Q: What is the target here, and what is the binder?

A: The target is a myelin-associated glycoprotein-like protein from Pseudocrenilabrinae, a group of cichlid fishes, and the sequence may cover only one domain of it. The binder is a minibinder of 89 residues. The structures and the binding outcomes discussed here are all computed, and none has been measured at the bench.

Q: Here are the two starting sequences.

Target sequence: MSFVTVQSVNIMTGIMLLSLLFIPKPSTACPEYSDLFITAPTEMEALSGSCLQIPCSFSAAGPVKFDIRRAVFGVWIKNHSNVNKFPNNEISNSSGTVNIYPMKITGNLKEKNCTTLFSNLTTTYTNTYYFRIMNWPFRATAACDPLKIKIK

Starting binder sequence: MSIIKKVAKLGGKKLEKILKEVGIDESKLKIIRSNPEDITILLKYKREKGVYYIKYQDNIVMVFDKNGKLLYDSDNNSIEKLKKILNKE

The predicted pose of the binder on its target:
């Protein structure tokens, strides 16, 4: 009978015990709370000189309610989700007052559709992006749902 | 650590100042959620016949009733309005 088989069983048992003893603390994958979440690809790639359609929907949470009877604006944020600390990271909004990057929300925000067309791509648009809703008094950034876009 | 000190540690200095100035009863406050990367803090304030949500976000303090109705906003209302809302019990 295989001597290697007996050693393999013992090694597996030791690995199980070591794994239990050395289980690292769970890392925090996301901040403790968010009032907005998106469903979109987590990573996307596209070619320079082309366009990218970003399928996107969102859901709202928390005691302040999203309400379609009020004006609804969508915002795209690059790099870091904290627009108060980094206000220049807001690169496009659906109101049209910011249009630094050619990201146009084509989805109906009142139907919770944030589908976006990102046009005229250049490699300088390679970044992480965050989505934000402004529906006063509801306002939230989906900081738990980064979208990484690589332009080749 | 007291709730007000914890709020300050989470980056909510303006919220800390407002809570102290109102004279909030910390024994009735609870931190429900916080996000230190966005400096977003949600508090529940439970009084005898009233539940209020106090949300700090974008350097604005907002207060809502239990149904989500906006009662106070630090950019457009005086602190005296907040004192009246939270201390009328």

Q: What does the binder's site on the target look like?

A: It is a mixed surface. The target offers greasy and aromatic residues (P31, Y33, P63, V64, W136, P137), two arginines (R132, R139), an acid (D35) and two asparagines (N82, N84). In the starting model, the binder's L42, Y53, F64, M62 and L70 cover greasy parts, its R33 and K55 pair with the target's D35, and its D58 forms salt bridges with the target's R132 and R139.

Q: What's the likely effect of D38Q, a swap in a binder loop?

A: Likely no real change in predicted binding, so the starting design remains the best design so far. D38 only grazes the target's N82, while Q38 grazes D35 in a shifted pose. There the binder's E37 gains a salt bridge with R132, but T40 and L42 lose Y33, and L42 also loses P63. These gains and losses may roughly cancel.

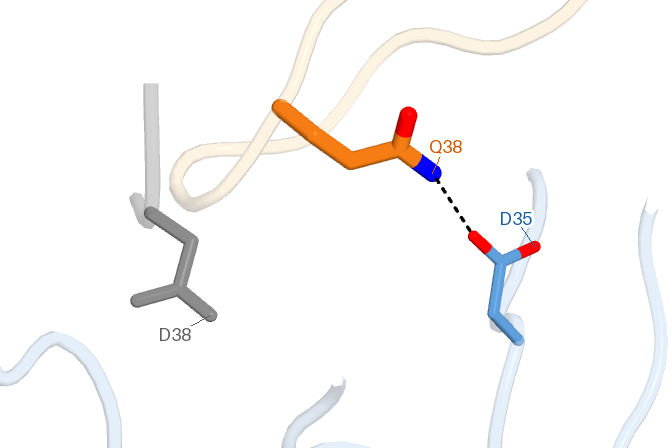
D38Q in close-up, with the old side chain gray, the new one orange and the target's D35 blue. Throughout, dashed lines are the polar contacts of just the one model drawn; the text goes by what most predictions agree on, which may be fewer bonds.

Q: Does D38E make this binder a weaker binder of the target?

A: Yes, weaker by prediction, so D38 stays. The swap keeps the negative charge and lengthens the side chain. The model gives no dependable placement for this mutant, so the contacts don't explain the drop.

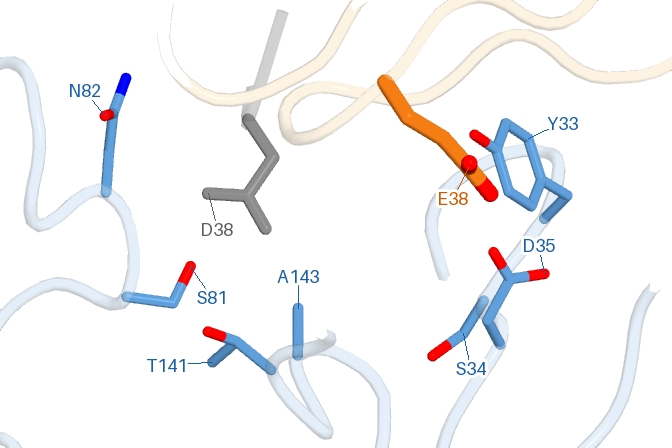
D38E laid onto the earlier design's pose, with target residues including Y33, D35, S81 and N82.

Q: Describe the change in predicted affinity resulting from R33K, D58E and N87E together.

A: Predicted affinity rises by a large margin, and all three swaps carry forward in the new best design so far. E58 keeps the salt bridges with the target's R132 and R139 and its contact with N84, though D58's hydrogen bond to N84 goes. Beside it, the binder's Q57 adds hydrogen bonds to R139 and packs against it. K33 merely grazes E32 and D35, where R33 had a salt bridge with D35 and a contact with Y33. Residue 87, in a helix, has no steady target contact either way. An acid facing two arginines makes sense by charge, but D58 was already one, and the three swaps can't be credited separately.

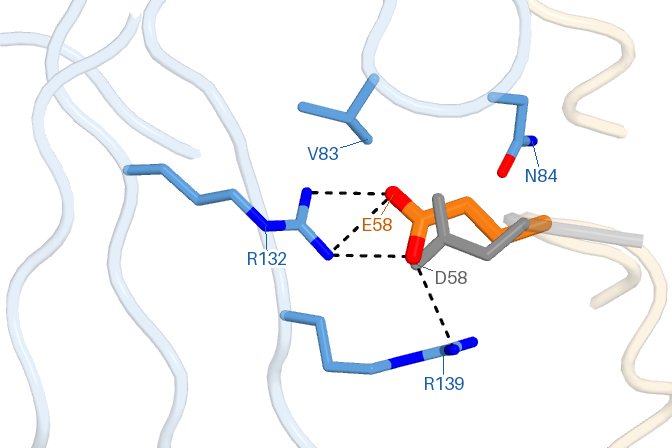
D58E in close-up, with the target's V83, N84, R132 and R139.

Q: I'm deciding whether to order the K33D, N35L and F64Y variant of this binder. Does it bind the target better or worse than the best design so far?

A: Worse; predicted binding drops sharply, and none of the three is kept. Before the swaps, K33 grazes the target's E32 and D35, N35 sits against Y33, and F64 covers V64 and P137. The mutant has no trustworthy modelled interface to compare. D33 would bring a negative charge near two target acids, a possible source of trouble, but the blame can't be divided among the three.

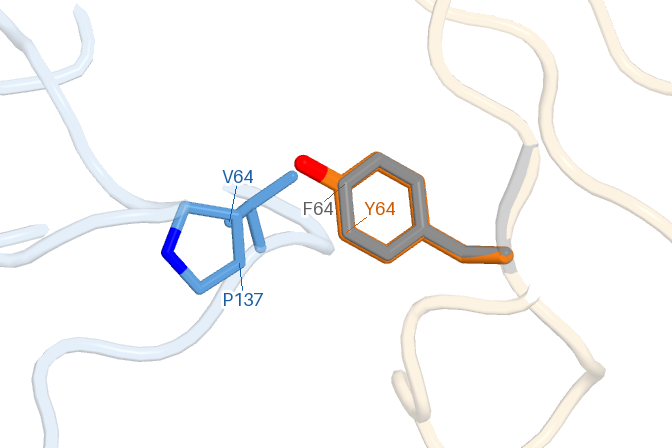
F64Y laid onto the earlier design's pose, with the target's V64 and P137.

Q: Tell me whether F64W leaves the binder binding the target better or worse than the best design so far.

A: Worse, by prediction, so F64 stays. W64 still touches the target's V64 but loses P137. Elsewhere, L42 regains Y33 and M62 picks up P137, while N35 loses Y33 and Q57 loses a hydrogen bond to R139. The larger aromatic ring probably fits this patch less well.

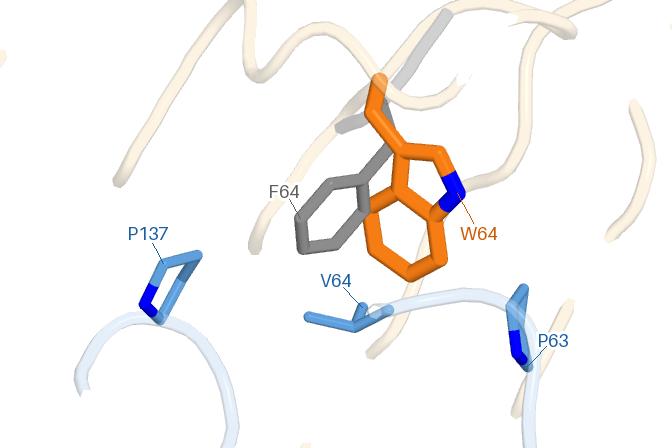
F64W in close-up, with the target's P63, V64 and P137.

Q: What's the likely effect of Q57F, E58A and F64H together?

A: Likely a large loss in predicted binding, and the best design so far is unchanged. The three original residues cover much of one side of the site: Q57 bonds to and packs against the target's R139, E58 pairs with R132 and R139, and F64 covers V64 and P137. No reliable pose emerges for the mutant. A58 has no charge to offer the arginines, which may contribute, but this group doesn't isolate it.

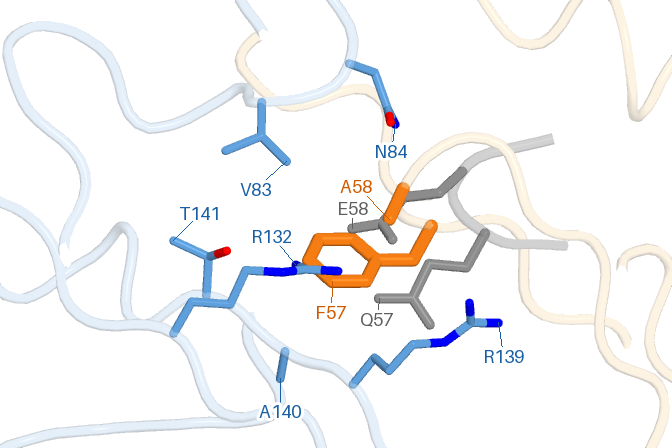
Q57F and E58A in close-up, with target residues including N84, R132 and R139.

Q: Does V51Y, a strand swap, make this binder a weaker binder of the target?

A: No, a stronger one by prediction, and Y51 carries forward in the new best design so far. Neither V51 nor Y51 has a steady contact with the target, so the interface doesn't explain the gain. An effect within the binder itself is possible, but the contacts can't show it.

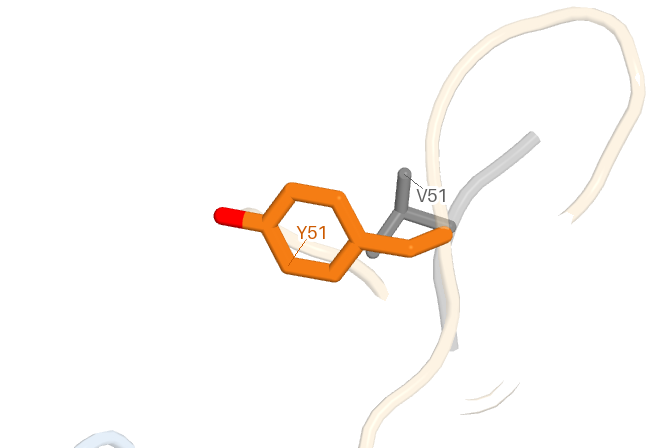
V51Y in close-up, with no target residue near enough to be drawn.

Q: Describe the change in predicted affinity resulting from I32L.

A: Predicted affinity holds about steady, and I32 stays. Neither side chain makes steady contact with the target. The two are greasy and equal in size, which fits the small effect.

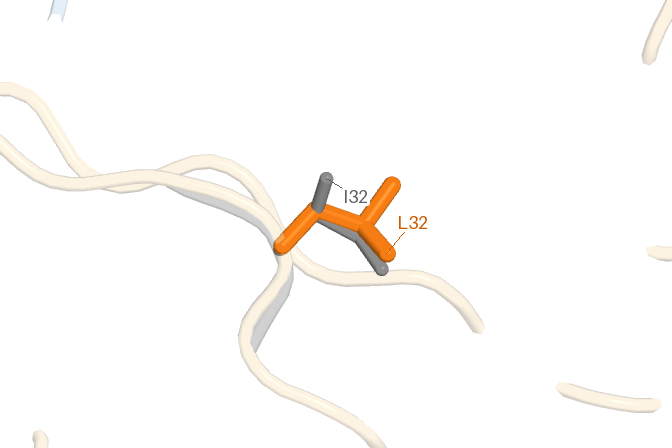
I32L in close-up, with no target residue near enough to be drawn.

Q: I'm deciding whether to order the E37D variant of this binder. Does it bind the target better or worse than the best design so far?

A: Neither; it's predicted to be about the same, and E37 stays. In both versions the loop residue's backbone makes a hydrogen bond to the target's N82. Since the side chain isn't what makes that bond, shortening it plausibly costs little.

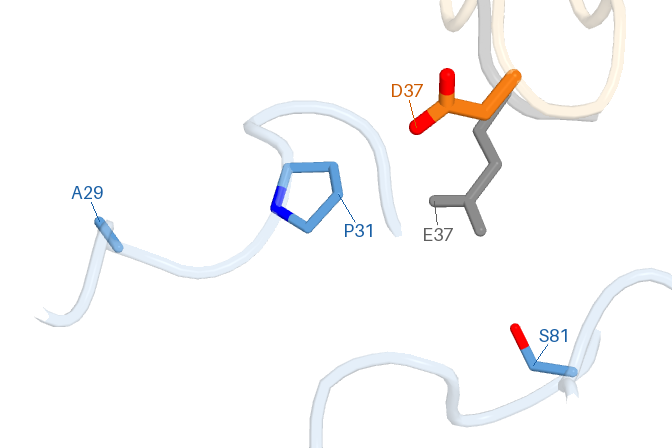
E37D in close-up, with the target's A29, P31 and S81.

Q: Tell me whether S34P, T40D and K66E together leave the binder binding the target better or worse than the best design so far.

A: Much worse, by prediction, so all three are dropped. S34 lightly touches the target's Y33, T40 packs against that same tyrosine, and K66 has no steady contact. The mutant's modelled pose is too uncertain to read. D40 would put a charge where a neutral side chain met an aromatic ring, a plausible cost, though the other two swaps may matter as much.

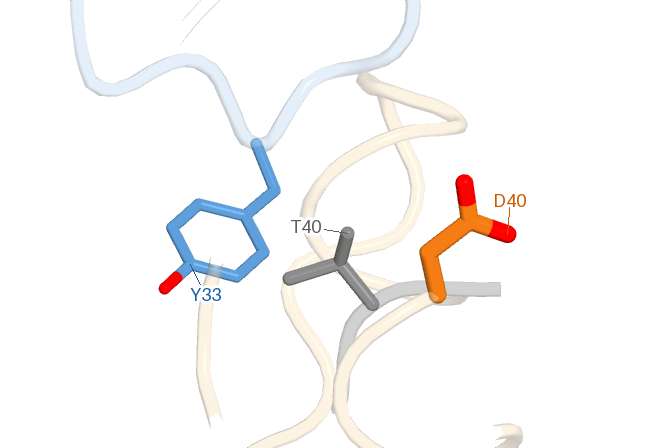
T40D laid onto the earlier design's pose, with the target's Y33.

Q: What's the likely effect of S34V, T40E and Q57H together?

A: Likely a large loss in predicted binding, and the best design so far stands. E40 loses T40's contact with the target's Y33 and lies close to D35, where two negative charges should repel. H57 keeps its backbone hydrogen bond to R139 but loses Q57's side-chain bonds and packing. V34 has no steady contact, and I60 gains one with R139. The swaps' shares can't be separated.

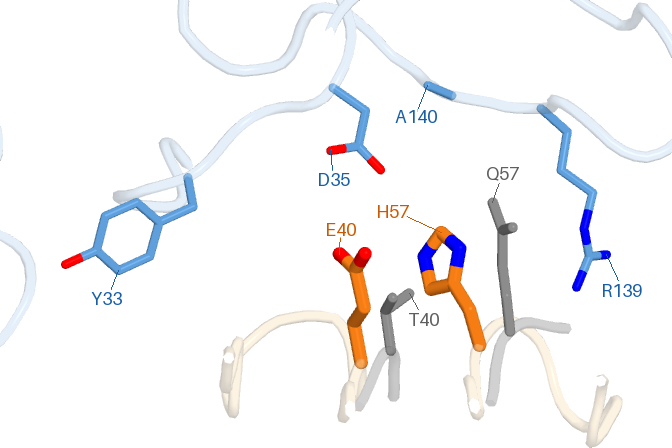
Q57H and T40E in close-up, with the target's Y33, D35, R139 and A140.

Q: Does the combination T40V, L42Y and F64L make this binder a weaker binder of the target?

A: Yes, weaker by prediction, so none is adopted. V40 no longer holds the target's Y33. Y42 gains a hydrogen bond to D35 and keeps P63, but it too gives up Y33. L64 keeps V64 and loses P137. The lost contact with aromatic and greasy surface may outweigh the new polar bond, with no single swap to blame.

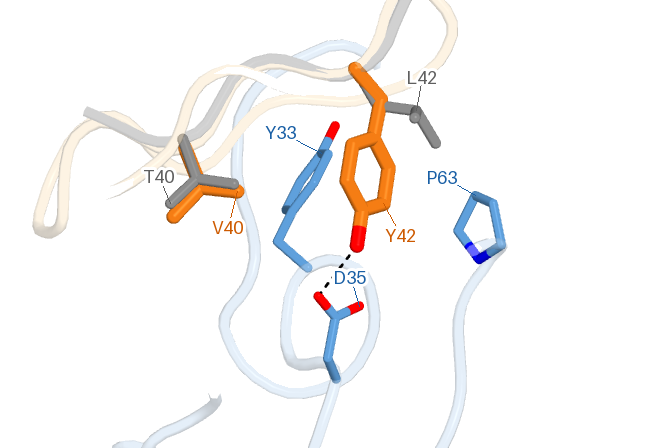
L42Y and T40V in close-up, with the target's Y33, D35 and P63.

Q: Describe the change in predicted affinity resulting from E58K, L70K and D73G together.

A: Predicted affinity falls steeply, and the original three residues stay. E58 forms salt bridges with the target's R132 and R139, L70 packs against W136 and P137, and D73 rests on W136. No dependable pose is found for the mutant. K58 would set a positive charge against two arginines, a likely problem, but this group can't single it out.

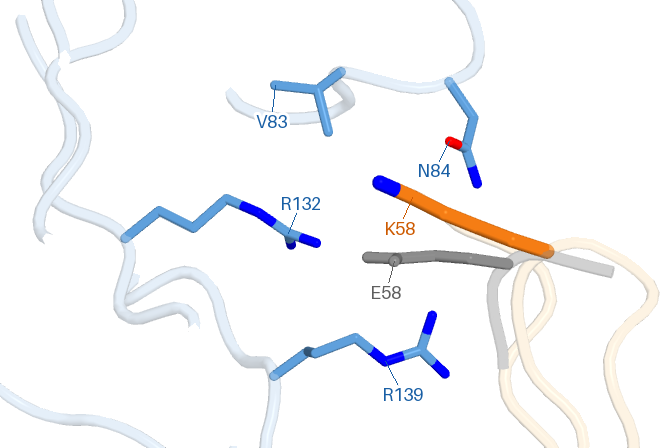
E58K laid onto the earlier design's pose, with the target's V83, N84, R132 and R139.

Q: I'm deciding whether to order the S34F, Q57D and L70V variant of this binder. Does it bind the target better or worse than the best design so far?

A: Worse; predicted binding drops by a large margin, and the swaps are not kept. S34 grazes the target's Y33, Q57 bonds to and packs against R139, and L70 covers W136 and P137. With no reliable model of the mutant's interface, the contacts can't say which change does the harm.

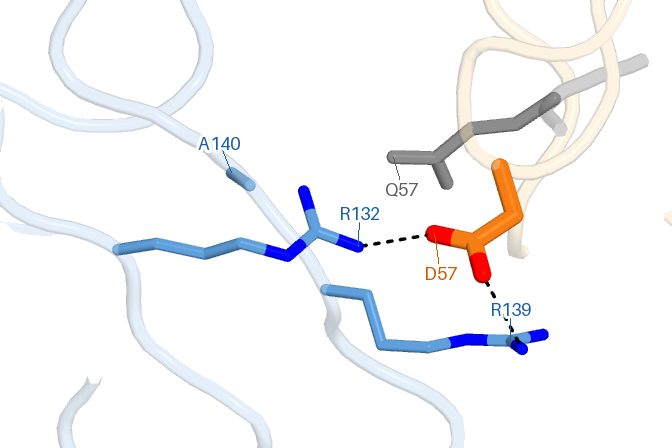
Q57D in close-up, with the target's R132, R139 and A140.

Q: Tell me whether D38Q, now made in the design carrying Y51, leaves the binder binding the target better or worse than the best design so far.

A: Neither; predicted binding looks about equal, and D38 stays. Q38 makes a hydrogen bond to the target's S81 and packs against N82, which D38 only grazes. N35 also gains a hydrogen bond to the backbone of Y33. The extra polar contacts bring no clear predicted benefit, and the model doesn't show why.

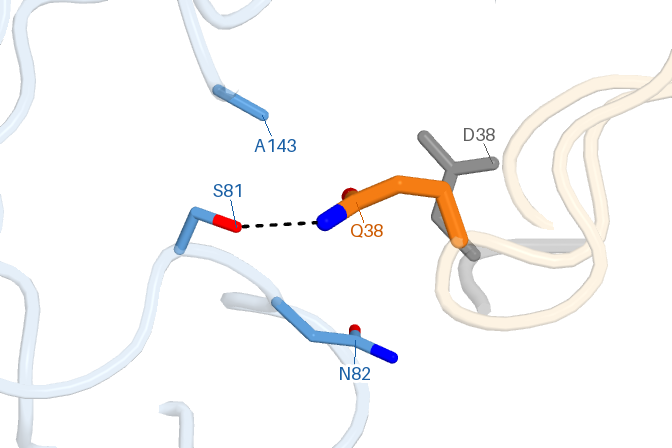
D38Q in close-up, with the target's S81, N82 and A143.

Q: What's the likely effect of E58K on its own?

A: Likely a large loss in predicted binding, so E58 stays. E58 pairs with the target's R132 and R139 and touches N84 and R139, whereas the mutant has no pose that can be trusted. With nothing else changed, the loss belongs to this swap, and like charges facing each other are the probable reason.

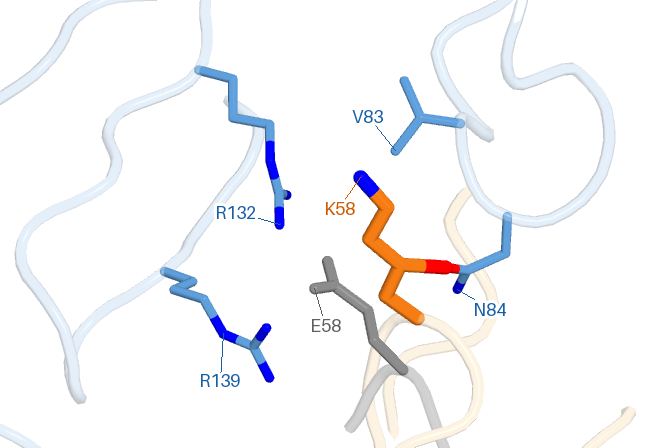
E58K in close-up, with the target's V83, N84, R132 and R139.

Q: Does L42Q make this binder a weaker binder of the target?

A: Yes, weaker by prediction, and L42 stays. Q42 keeps the target's P63 but loses Y33. K33 and T40 lose Y33 as well, although K33 gains a salt bridge with D35. A polar side chain probably suits this greasy, aromatic spot less well than leucine.

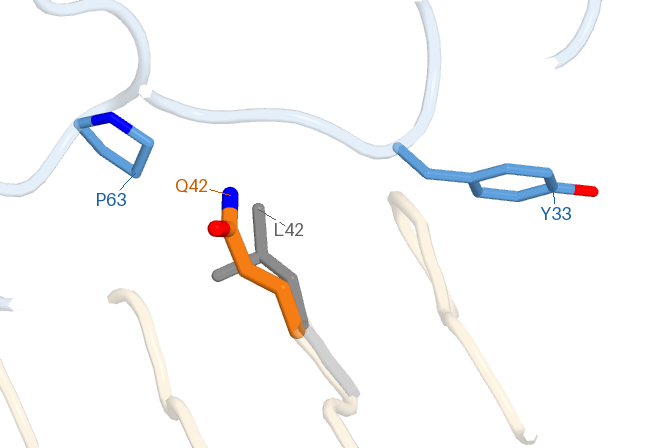
L42Q in close-up, with the target's Y33 and P63.

Q: Which design comes out best overall, and how does it differ from the start?

A: It is the one carrying R33K, V51Y, D58E and N87E, predicted to bind far better than the starting design, with a confidently modelled interface.

Final binder sequence: MSIIKKVAKLGGKKLEKILKEVGIDESKLKIIKSNPEDITILLKYKREKGYYYIKYQENIVMVFDKNGKLLYDSDNNSIEKLKKILEKE

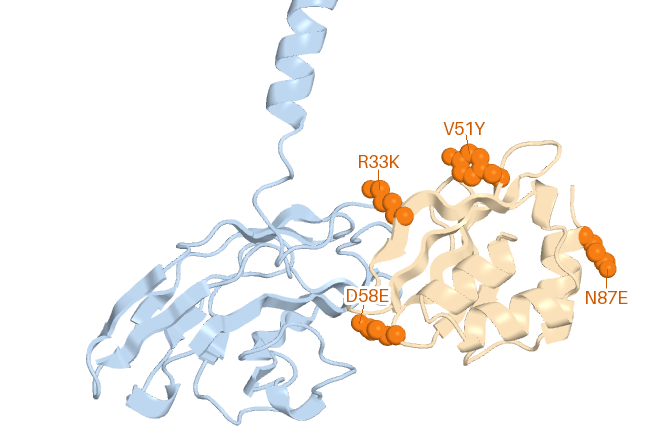
The whole final complex, with the target pale blue, the binder pale orange and the side chains that differ from the start shown as orange spheres.

Q: So what does this target want from a binder?

A: The predictions favor an acid at binder position 58, facing the target's R132 and R139. Aspartate and glutamate both form the salt bridges there, and lysine alone is very costly. Next to it, Q57 grips R139 through both backbone and side chain; F, H and D there appear only in groups that do far worse, so keeping glutamine is sensible but not proven necessary.

The greasy patches favor fitted, uncharged side chains. Leucine at 42 covers Y33 and P63, and glutamine alone weakens it. Phenylalanine at 64 covers V64 and P137, and tryptophan alone is worse. L70 meets W136 and P137, but its swaps were tested only in groups. T40 sits on Y33, and the groups that put an acid there, near D35, fare very badly.

Near the target's D35, a positive charge makes sense: K55 pairs with it in the final model, though that position was never varied. K33 arrived with other swaps, so its own value is unsettled.

Other positions are more forgiving, at least to the swaps tried: I32L, E37D and D38Q change little, though D38E is worse. V51Y is a reminder that a residue without target contacts can still matter. What to avoid, above all, is positive charge facing the arginines, and probably negative charge near D35 and polar side chains on the greasy patches.